# Exploring a minibinder for phosphohistidine phosphatase

A histidine flanked by arginines and a lysine marks this site on phosphohistidine phosphatase. Around that basic cluster, the surface offers aromatic and aliphatic side chains and several acidic residues. The starting binder was an 85-residue miniprotein. All structures and binding effects described here were predicted from computer models, and none was measured.

Target sequence: MRRLILMRHAKAGWPAGIATDFDRPLDDKGRQDAHTIGRWLDAEDYRPDLVLCSASRRTSETLELLEIPSAVKRIFTDRLYLADTERLMAAIQGAEGSTALILAHNPGVAEMAHLLPRVGATAHLAAGTPPGATMVMSFEVDDWRGVHWHSGDVQAYMTPRMLAQ

Starting binder: MNELKLLVTVYEENEDAGELIDYLVRRSVKKVLEEEGKPEEEEKSIVLVGKVEEGKYKATIRTKADVSELIKVTREKMVYPFEVI

Modelled complex:
């Protein structure tokens, strides 16, 4: 069994002096939300042993605020910046360990939330994939390379709005 | 390397516009390069999207993709109006 935690970065701003989308930081709400989501992950024992993170500022800042233990391996890569579903699947299939956190962007994350769960497991789609949305899925595979479309069992789906309720 | 610059207009501004523009431009580059038999050139392409003022975004693209085909495919995929600059 392999477990995937798929997350869209928390809410970002566009303050004065930021020239490109890549460099956009989290805003104050995004910083608070990322911390809250990190506490939820820990409380539910959704603890990754590998992190694959887009190298953009907003994804890196989100990861920092999740407070994942420092011993956990982190890979930052430009290949996850605004990655489409093909790049996201390649990252999943190239993962290692038992539980991988992938931190990336929409619309790719939103599309994966539709395409990875087994057919008929789409109740989470009603909540959308807002900033900070986090989906936890398990796959009955011996190796990450065996992960394929519509093969995931959704264990949890969480958004900052849901956590505030 | 060919260069293309777009000025993209977003009439109802939102926090996701910049990343969506950036994503759709990258998808357009990918599609054109695939059609030209050059899929490996996608990773060498450069896409920069910046907000130049409220509701206006500038995309700068440097790529091996044919510019005429890139404009055509971008017209098909982009959800916002744009002009070539």
């Amino acid at each position: 069994m392999r477990r995937l935690i798929l997350m869209r970065h928390a809410k970002a701003g566009w303050p004065a002096g930021i020239a490109t989308d890549f460099d956009r930081p989290l805003d104050d709400k995004g910083r608070q939300d990322a911390h809250t989501i990190g506490r939820w992950l820990d409380a539910e024992d959704y603890r990754p042993d590998l992190v694959l993170c887009s190298a953009s500022r907003r994804t890196s800042e989100t990861l920092e605020l999740l407070e994942i233990p420092s011993a956990v391996k982190r890979i930052f890569t430009d290949r996850l910046y605004l990655a489409d579903t093909e790049r996201l699947m390649a990252a999943i299939q190239g993962a290692e360990g038992s539980t991988a956190l992938i931190l990336a962007h929409n619309p790719g994350v939103a599309e994966m939330a539709h395409l990875l769960p087994r057919v008929g497991a789409t109740a989470h789609l009603a909540a959308g994939t807002p900033p900070g949305a986090t989906m936890v899925m398990s796959f009955e595979v011996d190796d990450w390379r065996g992960v394929h479309w519509h093969s995931g069992d959704v264990q949890a789906y969480m958004t900052p709005r849901m956590l505030a309720q | 390397m060919n260069e293309l610059k777009l000025l993209v207009t977003v009439y109802e501004e939102n926090e996701d516009a910049g990343e969506l523009i950036d994503y759709l431009v990258r998808r357009s580059v990918k599609k054109v390069l695939e059609e030209e038999g050059k899929p490996e050139e996608e990773e060498k392409s450069i896409v920069l999207v910046g907000k130049v003022e409220e509701g206006k975004y500038k995309a700068t693209i440097r790529t091996k993709a044919d510019v005429s085909e890139l404009i055509k495919v971008t017209r098909e995929k982009m959800v916002y109006p744009f002009e070539v600059i």

In the starting model, the binder's first helix lay across the site. Its D16 and E19 faced the basic cluster around target H9, its D22, Y23 and R26 met the patch around target Y81 and L82, and its R27 and K30 reached target D84. The binder's second helix met target R79 and R87, while its strands ran past target W14 and D21.

Each mutant was compared with the working design, meaning the best one so far. Mutations always refer to the binder.

## R26->M

R26->M was predicted to impair binding severely. In the first helix, R26 had packed against target Y81 and L82, whereas the methionine mutant could not be placed reliably on the target. Methionine keeps a long, flexible chain but lacks arginine's flat, charged tip, which can lie against an aromatic ring. Hydrophobic contact alone was apparently not enough here.

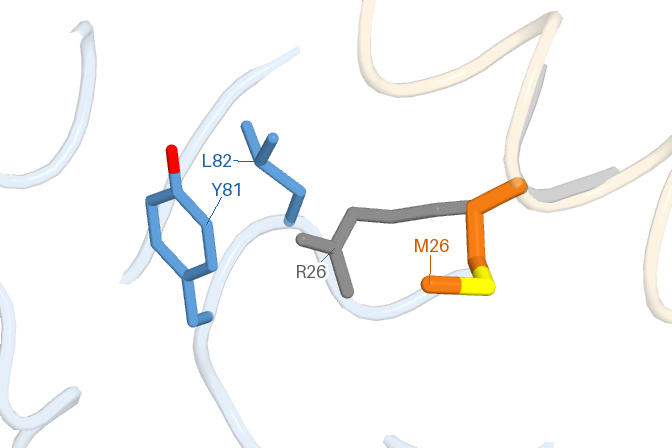
R26->M beside target Y81 and L82, with the old side chain in gray, the new one in orange and target residues in blue. In every panel, a dashed line is a polar contact in that particular model; a bond that most other predictions lack is treated as absent in the text.

## D22->E

D22->E came out ahead in the prediction and became the working design. The aspartate, also in the first helix, had hydrogen-bonded to target Y81 and packed on L82, close to the like charge of target D21. Glutamate kept all of this and added packing against Y81. Its extra methylene probably gave better contact with the tyrosine without sacrificing the hydrogen bond.

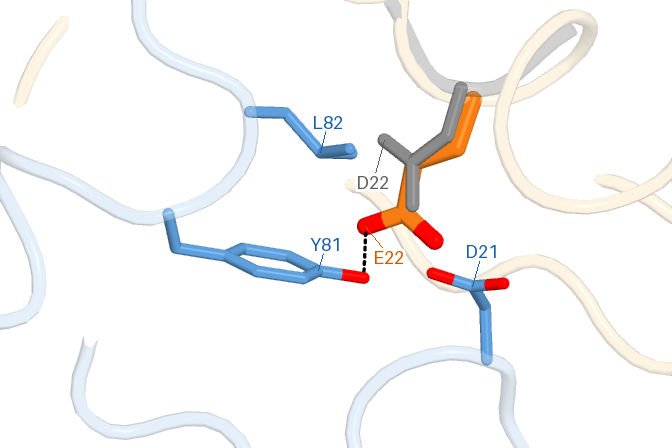
D22->E with target D21, Y81 and L82.

## L48->S + V49->Q

With L48->S + V49->Q, predicted affinity decreased sharply. In the second strand, L48 had grazed target T20, and V49 had made a backbone-to-backbone hydrogen bond with target D21. No dependable complex emerged for the mutant. Replacing neighbouring hydrophobic residues with polar ones may have unsettled the strand, though neither mutation can be blamed individually.

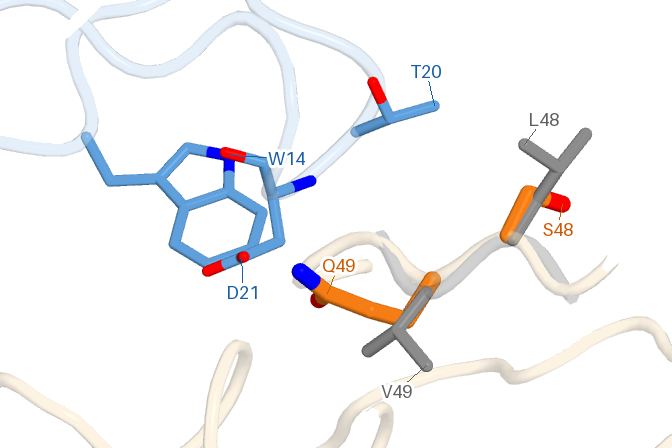
L48->S + V49->Q overlaid on the working design's pose, with target W14, T20 and D21.

## R26->M with E22 present

R26->M, now made alongside E22, again gave a much poorer predicted binder. In this background R26 packed on target Y81 but no longer on L82, and methionine once more left the binding mode uncertain. The longer glutamate evidently did not make the arginine dispensable.

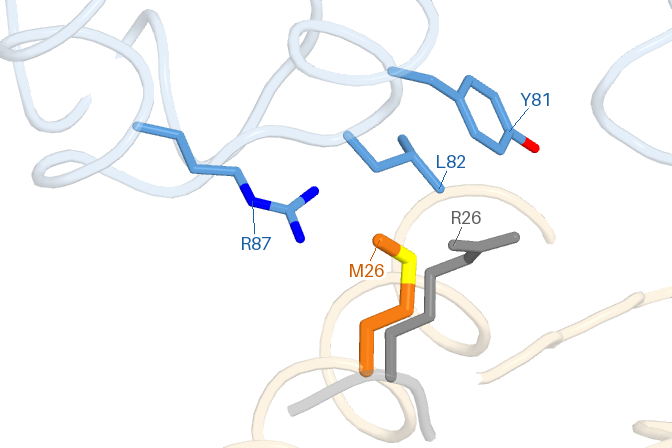
R26->M with target Y81, L82 and R87.

## E19->V

The modelled interaction got far weaker with E19->V. From the first helix of the working design, E19 formed salt bridges with target R8, R24 and R58 and hydrogen-bonded to H9. It also made a backbone hydrogen bond with target D21, despite their like charges. The valine mutant had no trustworthy pose. A carboxylate suits such a positive pocket, much as a phosphate would, while a short hydrocarbon side chain can neither balance the charge nor accept hydrogen bonds.

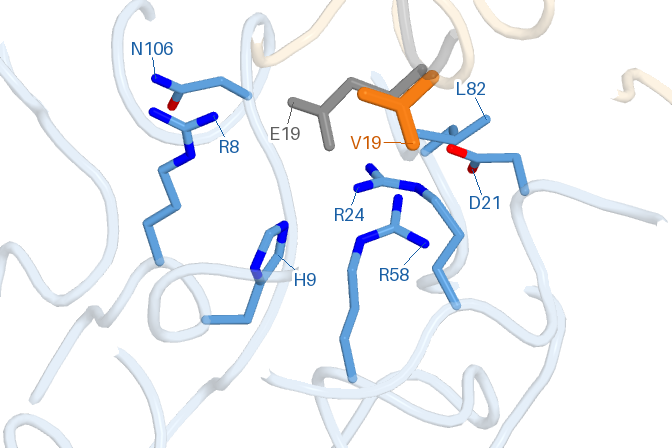
E19->V superimposed on the working design's pose, among target R8, H9, D21, R24, R58, L82 and N106.

## R27->K + K51->S

R27->K + K51->S came out behind in the prediction. Lysine at position 27, in the first helix, preserved the salt bridge to target D84. Serine at 51, in the second strand, still touched target W14. Elsewhere, binder E15 came close to the like charge of target D27. That repulsion, or serine's smaller surface against the tryptophan, could have contributed, but the two mutations were not separated.

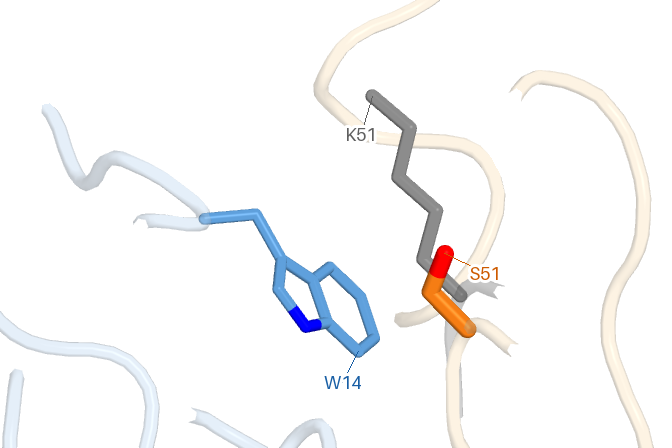
K51->S next to target W14.

## D16->S

D16->S caused a large decrease in predicted affinity. D16, in the first helix, had formed a salt bridge with target R8, and the serine mutant lacked a convincing bound arrangement. Serine can hydrogen-bond but carries no charge, which suggests that the basic cluster needed this acid in addition to binder E19.

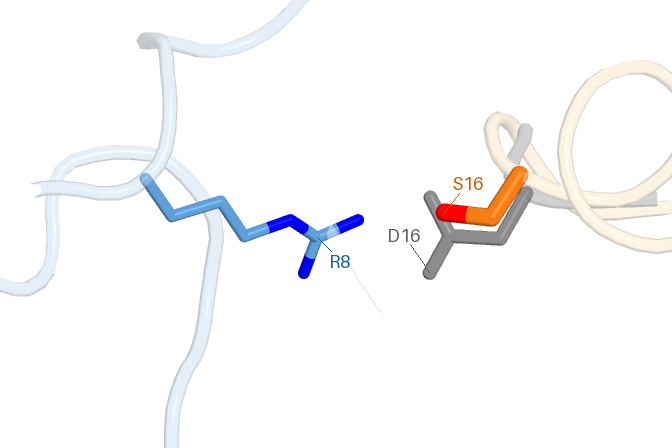
D16->S laid onto the working design's pose, with target R8.

## E15->P + R26->K

E15->P + R26->K was predicted to impair binding heavily. E15, in the loop before the first helix, only brushed target K11 and R24 in the working design, while R26 rested on target Y81. The mutant's placement was unreliable. Proline restricts the backbone, and lysine keeps arginine's charge without its flat tip, so either could have been responsible.

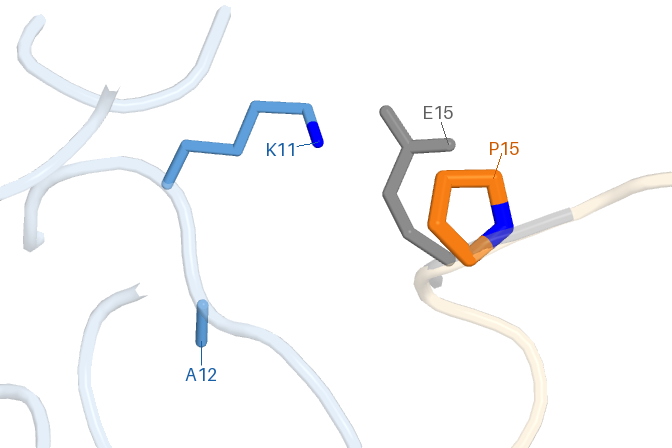
E15->P near target K11 and A12.

## E42->D

E42->D was a poorer predicted binder. Both the old glutamate and the new aspartate formed a salt bridge from the second helix to target R87, so the contacts did not explain the difference. The shorter side chain may have made the pairing less comfortable, and aspartate is generally less at home in a helix.

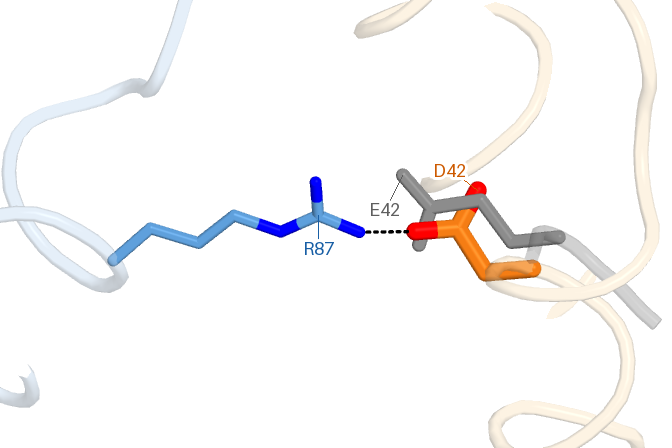
E42->D facing target R87.

## G50->A

G50->A fell far behind in the prediction. The glycine, in the second strand, had lightly touched target W14, A19 and T20, and with alanine the model found no reliable way to seat the binder. Even a methyl group may have been too much where the chains passed so closely, or the strand may have needed glycine's backbone freedom.

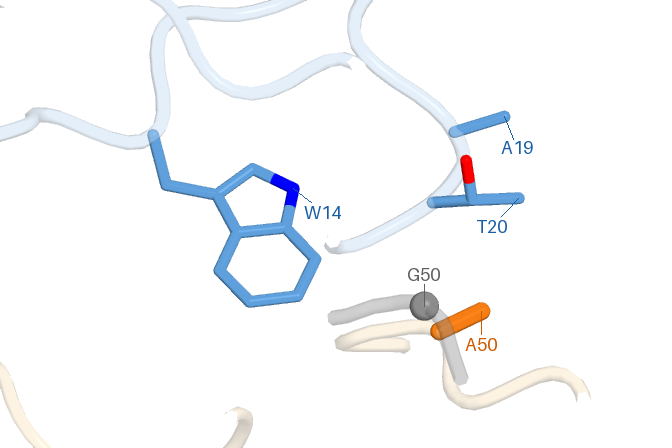
G50->A beside target W14, A19 and T20.

## V49->H

Predicted affinity dropped steeply with V49->H. Valine's backbone had been hydrogen-bonded to that of target D21, and the histidine mutant gave no credible pose. Histidine has the same backbone groups, so the effect was probably indirect. Branched, hydrophobic valine favors strands and may have held this one in position better than either histidine or the glutamine tried earlier.

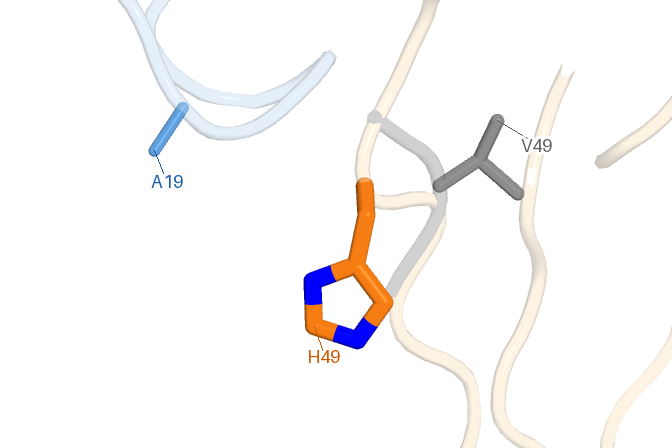
V49->H near target A19.

## K51->Y

K51->Y made the modelled interaction much weaker. Tyrosine packed on target W14, as lysine had, and binder E19 even gained packing on target L82 and a hydrogen bond to the backbone of target N106. These contacts did not account for the loss. An aromatic partner for a tryptophan looks attractive on paper, but additional contacts do not guarantee a better prediction.

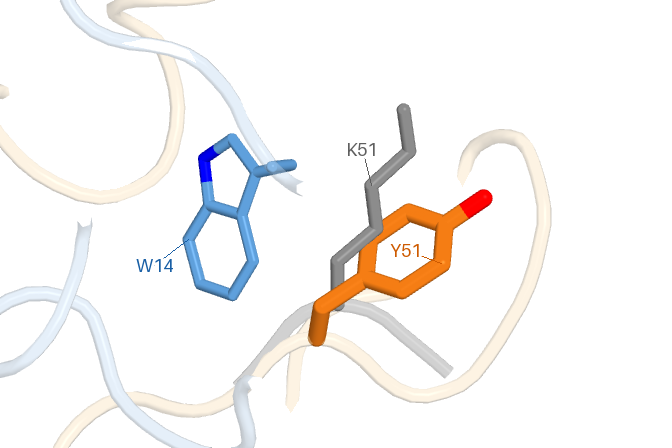
K51->Y against target W14.

## G18->V + E19->D

G18->V + E19->D yielded a far poorer predicted binder. G18, in the first helix, had just touched target W14 and D21, next to where E19 reached target H9 and its surrounding arginines. The mutant's position could not be established. Valine might have crowded the target, and aspartate might have been too short for the pocket despite its charge, but neither was tested alone.

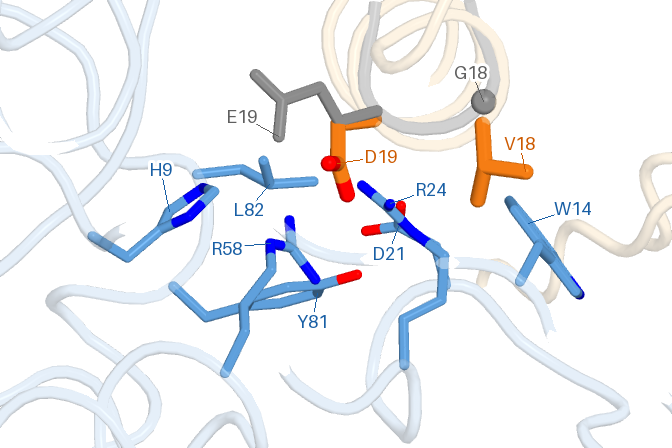
G18->V + E19->D overlaid on the working design's pose, with target H9, W14, D21, R24, R58, Y81 and L82.

## E22->S + Y57->R

For E22->S + Y57->R, the decrease in predicted affinity was large. E22 had hydrogen-bonded to target Y81 and packed on Y81 and L82, while Y57, in the third strand, had packed on target W14. No well-defined complex resulted. Serine shortened the reach toward the tyrosine and arginine removed a ring beside the tryptophan, so the loss could have come from either region.

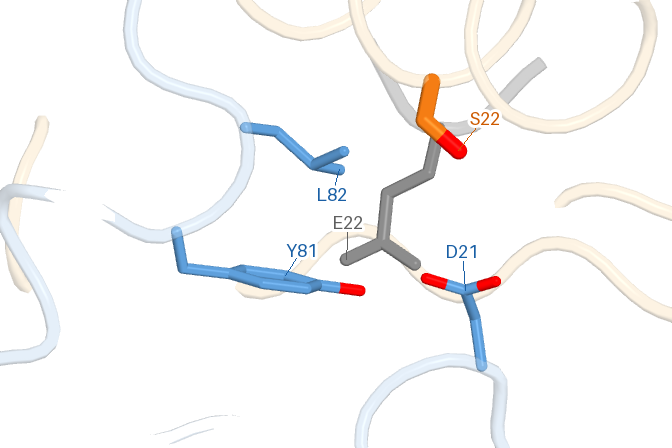
E22->S with target D21, Y81 and L82.

## R27->Q + E35->N

R27->Q + E35->N was predicted to improve binding greatly and became the working design, with E22 retained. Glutamine replaced the salt bridge to target D84 with a hydrogen bond. Position 35, also in the first helix, made no lasting target contact before or after. Elsewhere, the like-charge encounter between binder E19 and target D21 disappeared.

Since binder K30 already paired with target D84, a neutral partner at 27 may have sufficed. N35 could also have acted indirectly through the helix, so the gain belongs to the pair.

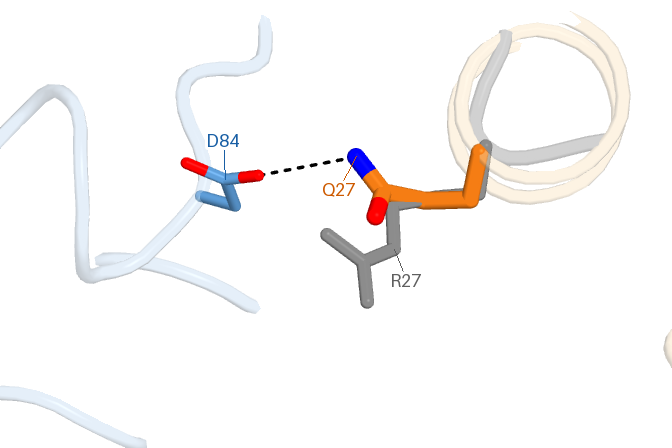
R27->Q facing target D84.

## R26->M + S68->E

R26->M + S68->E came out far behind in the prediction. R26 had still packed on target Y81, whereas S68, in the third helix, had no persistent target contact. The mutant could not be positioned with confidence. This matched the earlier results for R26->M alone, making methionine the likelier cause and leaving the effect of E68 unknown.

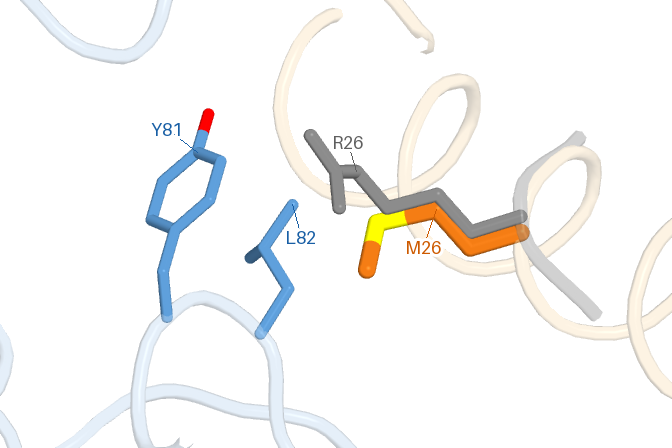
R26->M with target Y81 and L82.

## The final design

The best design carried D22->E + R27->Q + E35->N. It was a far better predicted binder than the starting sequence, and its interface was modelled with confidence.

Final binder: MNELKLLVTVYEENEDAGELIEYLVRQSVKKVLENEGKPEEEEKSIVLVGKVEEGKYKATIRTKADVSELIKVTREKMVYPFEVI

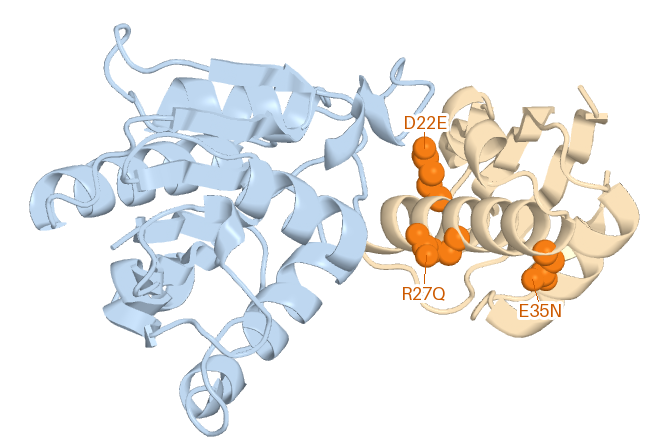
The whole final complex, with the target in pale blue, the binder in pale orange and side chains that differ from the start as orange spheres.

## What this target wants from a binder

The predictions favored acids facing the target's basic cluster: binder E19 against R8, H9, R24 and R58, and binder D16 against R8. At target Y81, they favored glutamate over aspartate at binder position 22 and arginine over methionine at 26. Binder Y23 packed on target L82, D84 and P107, although it was never varied.

Farther out, the best model paired binder Q27 with target D84, a choice tested only together with N35. Binder K30 met target D84 and E86, while binder E42 and E43 met target R87 and R79, with glutamate preferred to aspartate at 42. Along the target loop from W14 to D21, the predictions favored keeping the binder's V49 and G50, with K51 and Y57 against the tryptophan.

The changes to avoid, on these predictions, were neutralizing binder position 16 or 19, putting methionine at 26, enlarging G50, and placing histidine at 49 or tyrosine at 51.